Scientist: A lone tryptophan sits among many charged side chains in this mostly helical site on a DUF7768 domain-containing protein from Thermoanaerobacteraceae.

The target sequence is: MSKFVYICHPYSANPSANKVKFYKIFRFIKNNFKEVVPFSPVHAFGEFYDDRKEEDRREVLKLCTDVLKRCDEVWVFGNWQSSEGCRLEVKTAENEGIKVRFFNDEEVGL

The starting antibody Fv is: VH: QITLKESGPTLVKPTQTLTLTCTVSGFSLTSYRVHWIRQPPGKALEWLGVIAVDGSTAYNAAFMSRLTITKDNSKNQVVLTMNNMDPVDTATYYCARRQPGQTYFDYWGQGTLVTVSS VL: DIQMTQSPSSLSASVGDRVTITCKASQDIIIFVAWYQQKPGKAPKLLIYDDSFRHTGVPDRFSGSGYGTDFTFTISSLQPEDIATYFCQQSFFGVVTFGQGTKLEIK

Modelled complex:
């Protein structure tokens, strides 16, 4: 049965460049792991909300944590500690007992 | 060097309008939100309001009828105007910055004490 | 508005003691609490953000924990220079609210 995996990588500090990184991370996962379903929150919600509006950002963060809680694992990429969204996602996974896996940039090609 | 500095009168009479200026250095008002926060002597911090990077504002409901926050990005200045001052408005007034997407204030001004009395 | 209820309001402890201050939010703020130290006549200084992350230069004896509505700030071994008032703060819902503060004194 496929594992549902939440992709955690910084986004809002540089949306255009980081969206490309989510795409590369998705391809890395599909190329290297069988029976994994990666979820990109940026690609799922990004077209519906303006991240620069505080109300939209708060709603998106709550939607993201709701999806994360239903994933089997959270996979973390990039300099996550510098990102509010990533700090939230890692802390939420820890609080819910969801496995967190960290990747370095070299193994992903970032 | 990131700094914020509050300036303006230190004594105001009841009913007068207070105008304070926060002058910032080491960062751009096009990248950071600036908040005004006050602290009455011996009391808790009270949030007054914010001016966002796009110039939009939000105010504490308890004060919103008396407050205006404006800015001039090219002068690195954020201005607080508070009408109809009363002795209970005696406090130290701070400006503080917040990056969009953050929920905390990493740099504060030193504060300026404003006394409201006859 | 969201309320931040902080306890205790004052605390007296000895050098070397473990000190714990709590803050309860009236609504779920997930992890978005910050903790500040304020010494007399000075502006607040950020210590902890997003529940448990130390601001640059903050000694590791300062820590935070919590999730949702219940948050704890800890000084693992109290030092003489830690005499101050400590505040929690949130701005997740757009309006900024502060706890009423905890005045920490040395016995």
């Amino acid at each position: 049965m496929s594992k549902f995996v939440y992709i955690c990588h910084p986004y809002s500090a540089n949306p255009s460049a980081n969206k490309v990184k989510f795409y590369k991370i998705f391809r890395f996962i599909k190329n290297n792991f069988k029976e994994v379903v990666p979820f990109s929150p940026v690609h799922a919600f990004g077209e519906f909300y303006d991240d620069r509006k505080e109300e939209d950002r708060r709603e998106v963060l709550k939607l993201c944590t709701d999806v994360l809680k239903r994933c089997d694992e959270v996979w973390v990429f990039g300099n996550w500690q510098s990102s509010e969204g990533c700090r939230l996602e890692v802390k939420t996974a820890e609080n819910e007992g969801i496995k967190v896996r960290f990747f370095n940039d070299e193994e992903v090609g970032l | 060097q990131i700094t914020l500095k509050e300036s303006g009168p230190t004594l105001v009479k009841p009913t007068q309008t207070l105008t304070l200026t926060c002058t910032v250095s080491g960062f751009s008002l096009t990248s950071y939100r600036v908040h005004w926060i006050r602290q009455p002597p011996g009391k808790a911090l009270e949030w007054l309001g914010v001016i966002a990077v796009d110039g939009s504002t939000a105010y504490n409901a308890a004060f919103m009828s008396r407050l205006t926050i404006t800015k001039d990005n090219s002068k690195n200045q954020v201005v607080l105007t508070m009408n109809n001052m009363d002795p209970v408005d005696t406090a130290t007034y701070y400006c503080a910055r917040r990056q969009p997407g953050q929920t905390y204030f990493d740099y504060w001004g030193q504060g300026t004490l404003v006394t409201v009395s006859s | 508005d969201i309320q931040m209820t902080q306890s205790p309001s004052s605390l007296s402890a000895s050098v070397g003691d473990r000190v714990t201050i709590t803050c309860k939010a009236s609504q779920d703020i997930i992890i978005f609490v910050a903790w500040y130290q304020q010494k007399p006549g000075k502006a607040p200084k950020l210590l902890i953000y997003d529940d448990s992350f130390r601001h640059t230069g903050v000694p590791d004896r300062f820590s935070g924990s919590g999730y949702g509505t219940d948050f704890t700030f800890t000084i693992s071994s109290l030092q003489p220079e830690d005499i101050a008032t400590y505040f929690c703060q949130q701005s997740f819902f757009g309006v900024v609210t502060f706890g009423q503060g905890t005045k920490l004194e040395i016995k």

What does it touch?

Colleague: Every structure and binding outcome here is computed rather than measured. Numbering is sequential along each chain, and residues without a heavy-chain or light-chain label are the target's. The heavy chain starts with salt bridges to Glu54, while the light chain spans the helical stretches around Arg58 and Arg87.

Scientist: What does light-chain Phe53His do?

Colleague: The phenylalanine rests against target Trp80 and Arg87. Predicted affinity is lower with histidine, so the starting design remains our reference, the best so far. The mutant cannot be placed reliably, which leaves the cause uncertain.

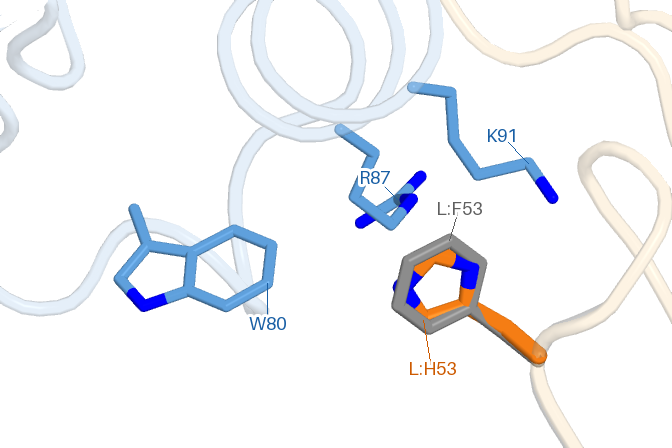
Light-chain Phe53His is overlaid on the earlier pose, with the old side chain gray, the new one orange, and target Trp80, Arg87 and Lys91 blue. These views use one predicted model apiece and draw its polar contacts as dashes; the text counts only contacts that most of the models share.

Scientist: And heavy-chain Gly101Phe/light-chain Phe93Tyr?

Colleague: The glycine grazes target Arg57 and Glu84, and the original phenylalanine contacts Lys62. This mutant is predicted to bind more tightly and becomes the reference. The new phenylalanine lies against Arg57, the new tyrosine against Arg58, and light-chain Tyr67 reaches Lys91. Rings covering arginines may explain the gain, though neither mutation is isolated.

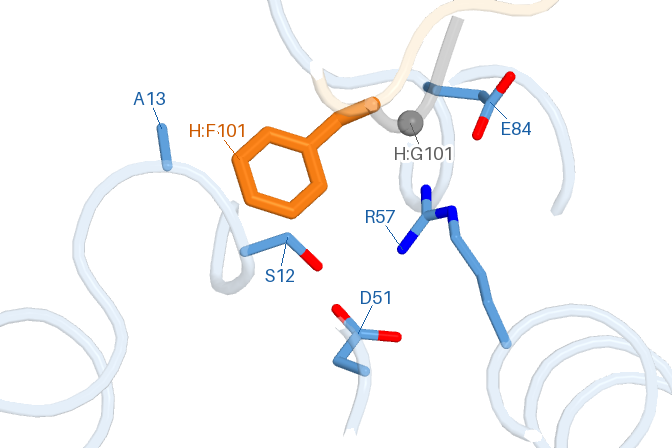
Heavy-chain Gly101Phe is shown with target Ser12, Ala13, Asp51 and Arg57.

Scientist: What about light-chain Ile30Trp/Asp50Glu?

Colleague: The isoleucine touches target Leu88, and the aspartate pairs with Arg87 near Glu84. Predicted affinity is about the same, so neither mutation is kept. Tryptophan adds Leu61 and Lys62, and glutamate retains the salt bridge, but light-chain Ile31 loses Arg87 and light-chain Asp51 loses Lys91. Gains and losses may cancel.

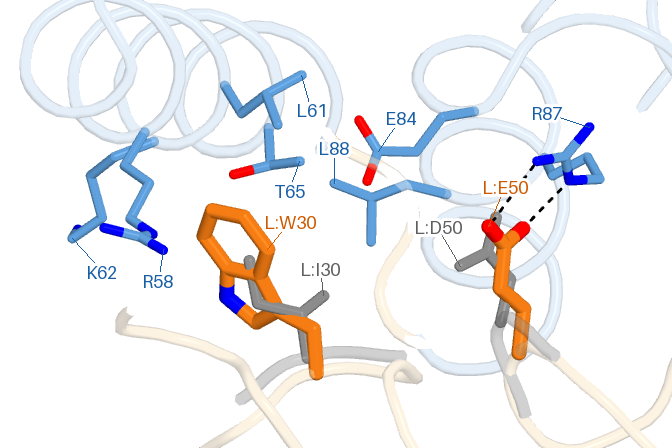
Light-chain Ile30Trp/Asp50Glu appears with target Leu61, Lys62, Arg87 and Leu88.

Scientist: How does heavy-chain Gln102Glu fare?

Colleague: The glutamine only brushes target Glu84. The mutation is expected to help and is carried forward. Glutamate forms a salt bridge with Arg87, which probably outweighs the repulsion from nearby Glu84 and the loss of light-chain Tyr67's contact with Lys91.

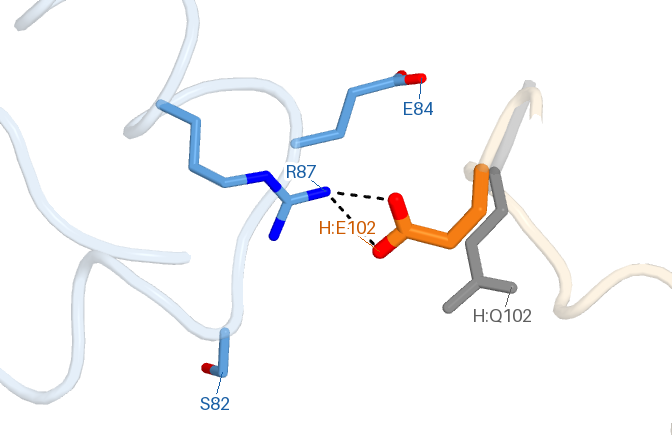
Heavy-chain Gln102Glu is drawn beside target Ser82, Glu84 and Arg87.

Scientist: And light-chain Gly94Thr?

Colleague: The glycine makes only faint contact with target Glu54 and Arg58. Predicted affinity is higher, so threonine joins the reference. It has no consistent partner, and light-chain Ile31 slips off Arg87, so the contacts do not explain the gain.

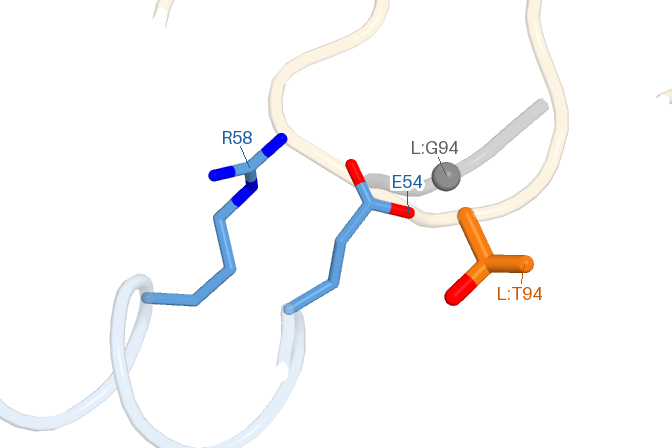
Light-chain Gly94Thr is shown with target Glu54 and Arg58.

Scientist: What happens with heavy-chain Glu102Gln?

Colleague: That glutamate bridges to target Arg87, close to Glu84. The reversal is predicted to bind far more weakly, and glutamate stays. Glutamine merely skims Glu84, and heavy-chain Phe101 loses Ser12. Since the two side chains are similar in size, comparing them in both directions points to the negative charge as the useful feature.

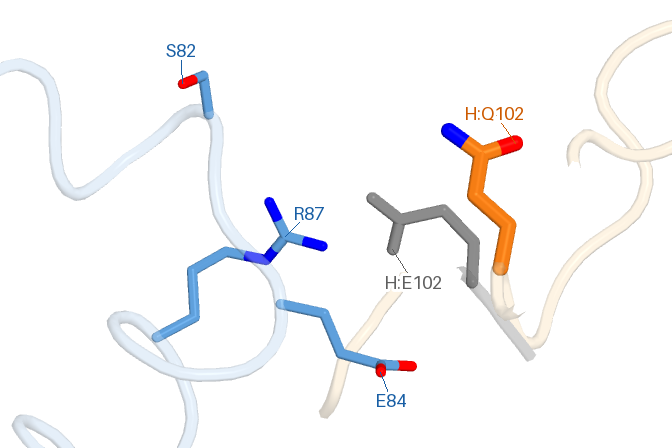
Heavy-chain Glu102Gln appears beside target Ser82, Glu84 and Arg87.

Scientist: How about heavy-chain Arg33Tyr/Thr103Ser?

Colleague: The arginine lies against target Glu54 in a salt bridge, while the threonine hardly reaches Arg58 and Glu84. By the model, this mutant is more likely to bind, and it becomes the reference. Tyrosine only grazes Glu54, but serine makes hydrogen bonds to Glu84, including one involving backbone. Those may repay the lost bridge, although the two mutations' effects cannot be separated.

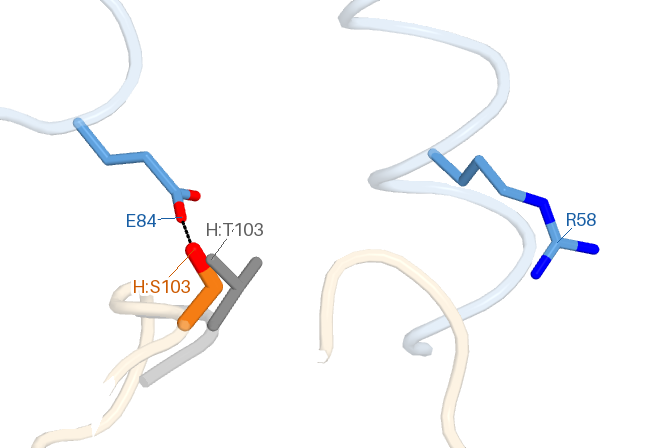
Heavy-chain Thr103Ser is drawn with target Arg58 and Glu84.

Scientist: And light-chain Ile31Asp?

Colleague: The isoleucine nestles against target Leu88 and Lys91. Predicted affinity is much lower, so the reference holds. Aspartate bridges to Lys91 but gives up Leu88. Among other shifts, heavy-chain Arg98 loses Glu54 and light-chain Phe53 loses Trp80. A charge pair seems a poor substitute for hydrophobic packing here.

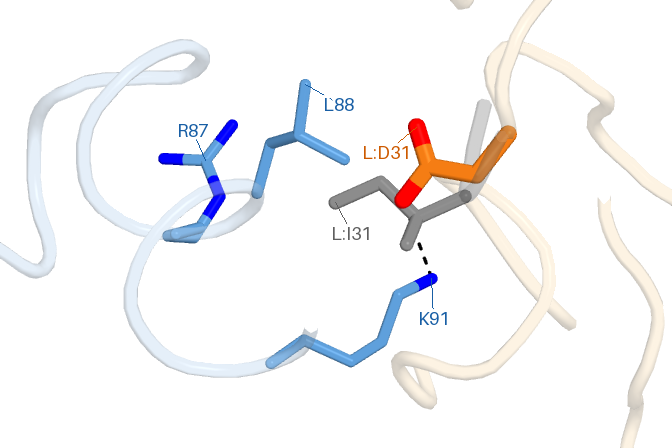
Light-chain Ile31Asp is shown with target Arg87, Leu88 and Lys91.

Scientist: What does light-chain Ile30Leu do?

Colleague: This isoleucine also contacts target Leu88. The leucine mutant is predicted to bind more tightly and is adopted. It keeps Leu88, while neighbouring light-chain Ile31 regains Arg87. Moving the side chain's branch point may let the loop settle better.

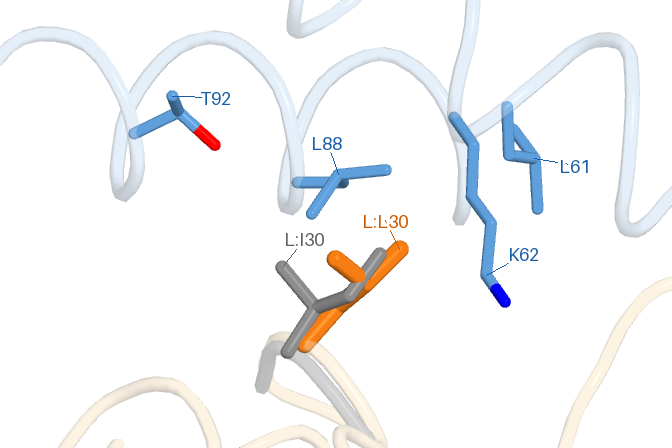
Light-chain Ile30Leu appears among target Leu61, Lys62, Leu88 and Thr92.

Scientist: And light-chain His55Phe?

Colleague: The histidine has no lasting contact with the target. Predicted affinity is essentially unchanged, and histidine stays. Phenylalanine finds no partner either, presumably because the position lies outside the interface.

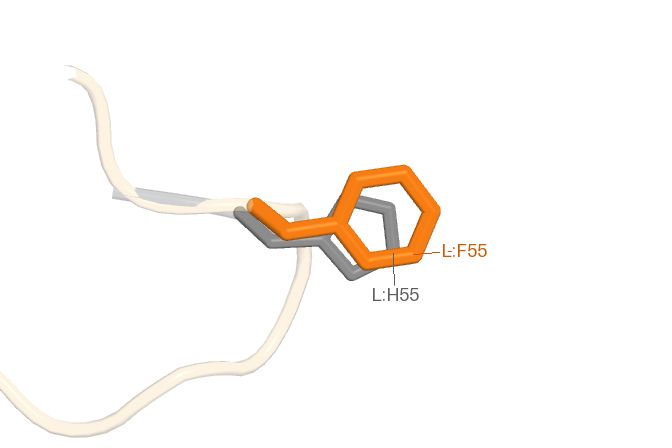
Light-chain His55Phe is shown with no target residue near enough to draw.

Scientist: What about light-chain Thr94Val?

Colleague: In the current reference, the threonine lightly brushes target Glu54 and Arg58. Valine is expected to make little difference and is not kept. It just grazes Arg58. Since it replaces a hydroxyl with a methyl, that hydroxyl probably contributes little.

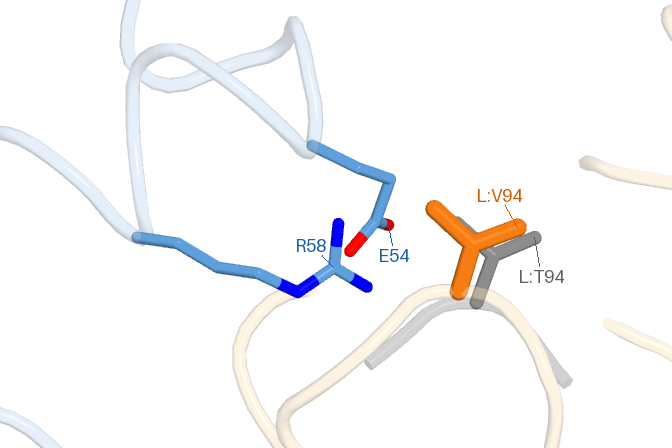
Light-chain Thr94Val is drawn beside target Glu54 and Arg58.

Scientist: How does heavy-chain Ala52Tyr/Tyr104Arg with light-chain Thr94Ile fare?

Colleague: The alanine has no stable target contact, the old tyrosine skims Arg87, and the threonine skims Glu54 and Arg58. Predicted affinity is higher, and all three enter the reference. The new tyrosine and isoleucine both press against Glu54, heavy-chain Phe101 gains Ala13, and light-chain Phe92 gains Leu61. The extra packing may outweigh placing an arginine near Arg87, but no single mutation can take the credit.

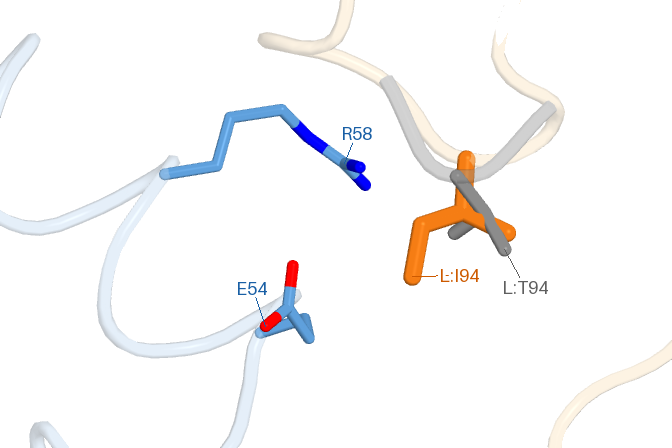
Light-chain Thr94Ile appears with target Glu54 and Arg58.

Scientist: And heavy-chain Phe101Tyr with light-chain Ile29Val/Asp51Ala?

Colleague: The phenylalanine sits among target Ser12, Ala13, Asp51, Arg52 and Arg57. The isoleucine has no regular partner, and the aspartate bridges to Lys91. The mutant is predicted to bind about as well, leaving the reference in place. Tyrosine keeps all the ring's contacts except Arg52, while valine and alanine hold none. Lys91 loses its salt bridge and hydrogen bond but gains light-chain Tyr67, so those polar links may be replaceable.

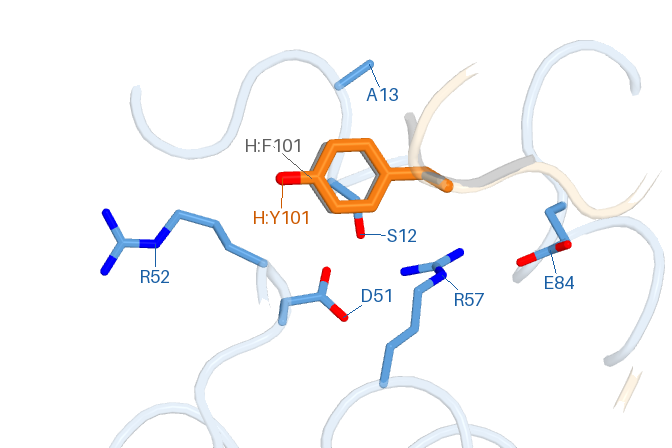
Heavy-chain Phe101Tyr is shown among target Ser12, Ala13, Asp51, Arg52 and Arg57.

Scientist: What about heavy-chain Arg98Ser with light-chain Phe53Leu/Tyr93Phe?

Colleague: The arginine pairs with target Glu54, and the phenylalanine covers Trp80, Arg87 and Lys91. The tyrosine rests on Arg58 and hydrogen-bonds to Lys62. Together the mutations are expected to hurt greatly, and none is kept. Serine loses the bridge, leucine holds only Arg87, and the new phenylalanine scarcely meets Arg58. Heavy-chain Glu102 also loses its bridge. These losses probably overwhelm some new heavy-chain contacts with Glu54, though their shares are unknown.

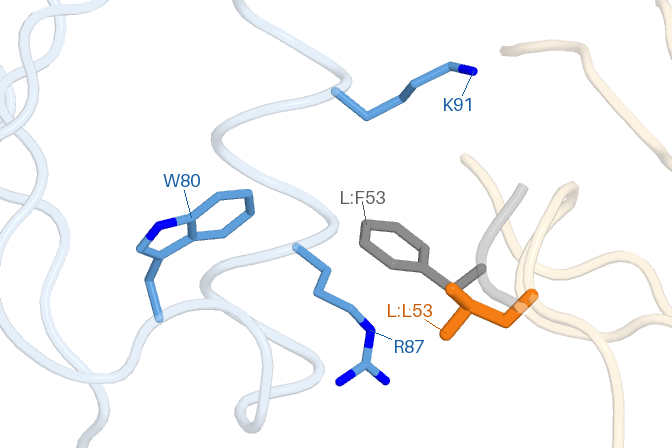
Light-chain Phe53Leu is drawn with target Trp80, Arg87 and Lys91.

Scientist: And light-chain Ser52Gln/Phe92Asp?

Colleague: The serine hydrogen-bonds to target Lys91, and the phenylalanine spans Arg58, Leu61 and Lys62. The model makes this mutant far less likely to bind, so the reference stands. Glutamine loses the hydrogen bond, while aspartate bridges to Arg58 but leaves Leu61 and Lys62. Either loss could be responsible, and the new bridge apparently cannot compensate.

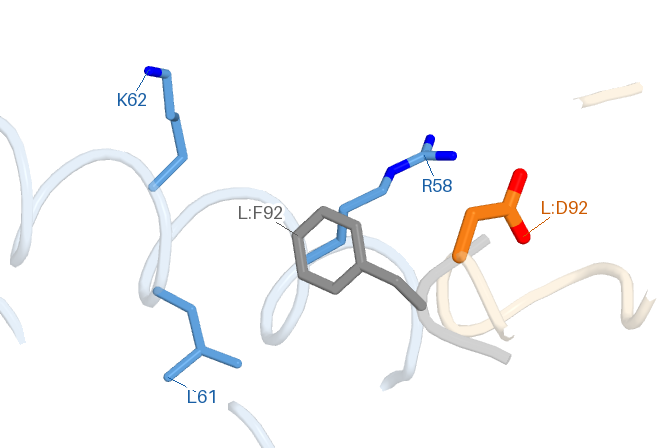
Light-chain Phe92Asp appears beside target Arg58, Leu61 and Lys62.

Scientist: What does light-chain Tyr49Asp do?

Colleague: This framework tyrosine leans on target Arg87. Predicted affinity is lower, and tyrosine stays. Aspartate forms a salt bridge with Arg87, but heavy-chain Glu102 loses its own. The mutant seems to trade one bridge for another while giving up a ring.

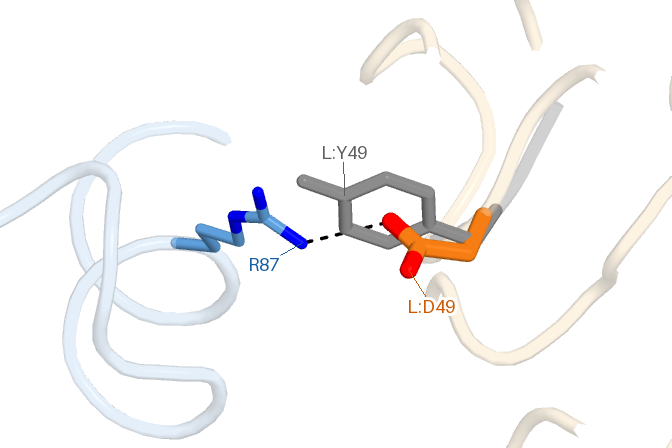
Light-chain Tyr49Asp is shown with target Arg87.

Scientist: How about heavy-chain Tyr52Phe?

Colleague: The tyrosine lies against target Glu54. Without its hydroxyl, the mutant is predicted to bind more weakly and is set aside. The ring moves to Arg52, and although new contacts form nearby, heavy-chain Arg98 loses Glu54 and heavy-chain Phe101 loses Ala13 and Arg52. The hydroxyl may help keep these loops aligned on the target.

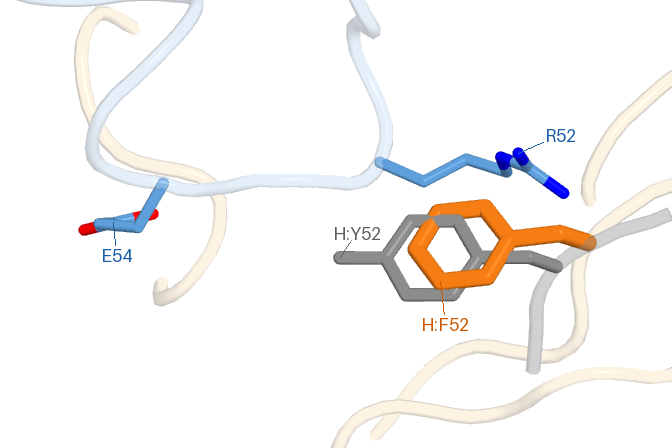
Heavy-chain Tyr52Phe is drawn beside target Arg52 and Glu54.

Scientist: And light-chain Asp51Tyr/Phe53Lys/Tyr93Asp?

Colleague: The aspartate pairs with target Lys91, the phenylalanine covers Trp80, Arg87 and Lys91, and the tyrosine engages Arg58 and Lys62. Predicted affinity is far lower, so the reference is retained. The new tyrosine touches Lys91, lysine keeps only Arg87, and the new aspartate bridges to Arg58 but crowds Glu54. Lost aromatic packing and like-charge repulsion may both contribute.

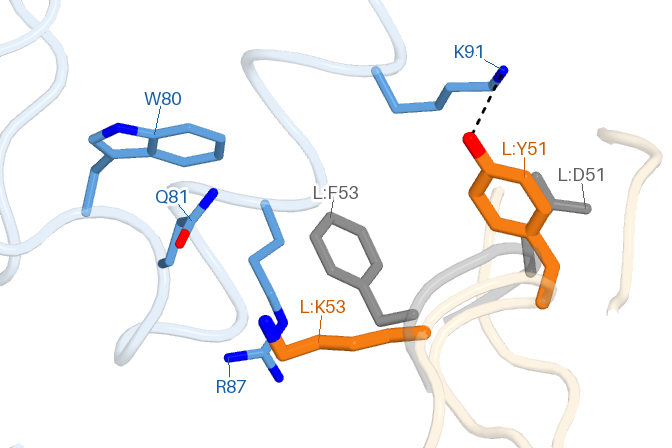
Light-chain Asp51Tyr/Phe53Lys appears with target Trp80, Gln81, Arg87 and Lys91.

Scientist: Which design comes out best overall?

Colleague: The one carrying heavy-chain Arg33Tyr/Ala52Tyr/Gly101Phe/Gln102Glu/Thr103Ser/Tyr104Arg and light-chain Ile30Leu/Phe93Tyr/Gly94Ile. It is predicted to bind far more tightly than the start, with a confidently modelled interface.

Its sequence is: VH: QITLKESGPTLVKPTQTLTLTCTVSGFSLTSYYVHWIRQPPGKALEWLGVIYVDGSTAYNAAFMSRLTITKDNSKNQVVLTMNNMDPVDTATYYCARRQPFESRFDYWGQGTLVTVSS VL: DIQMTQSPSSLSASVGDRVTITCKASQDILIFVAWYQQKPGKAPKLLIYDDSFRHTGVPDRFSGSGYGTDFTFTISSLQPEDIATYFCQQSFYIVVTFGQGTKLEIK

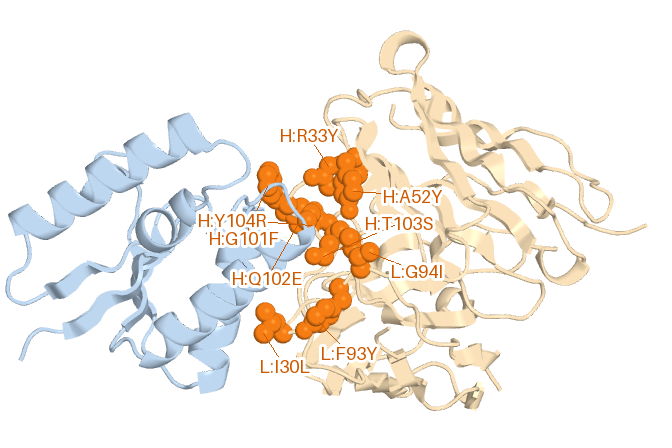
The whole final complex shows the target pale blue, the binder pale orange, and side chains that differ from the start as orange spheres.

Scientist: So what does this target want from a binder?

Colleague: The predictions favor aromatic and aliphatic packing, even on this charged surface. That means rings at heavy-chain 101 against target Arg57, light-chain 53 against Trp80, light-chain 49 against Arg87, and light-chain 92 and 93 around Arg58. Target Leu88 suits the hydrophobic cover of light-chain Leu30, Ile31 and Phe32.

The clearest polar preference is glutamate at heavy-chain 102, facing Arg87. The favored design also bonds heavy-chain Ser103 to Glu84 and surrounds Glu54 with heavy-chain Tyr52, heavy-chain Arg98 and light-chain Ile94, though of these only the tyrosine is tested alone.

The predictions argue against replacing packed side chains with aspartate just because a lysine or arginine is nearby. At light-chain 31, 49, 92 and 93, alone or alongside other mutations, the salt bridge forms and predicted affinity still falls.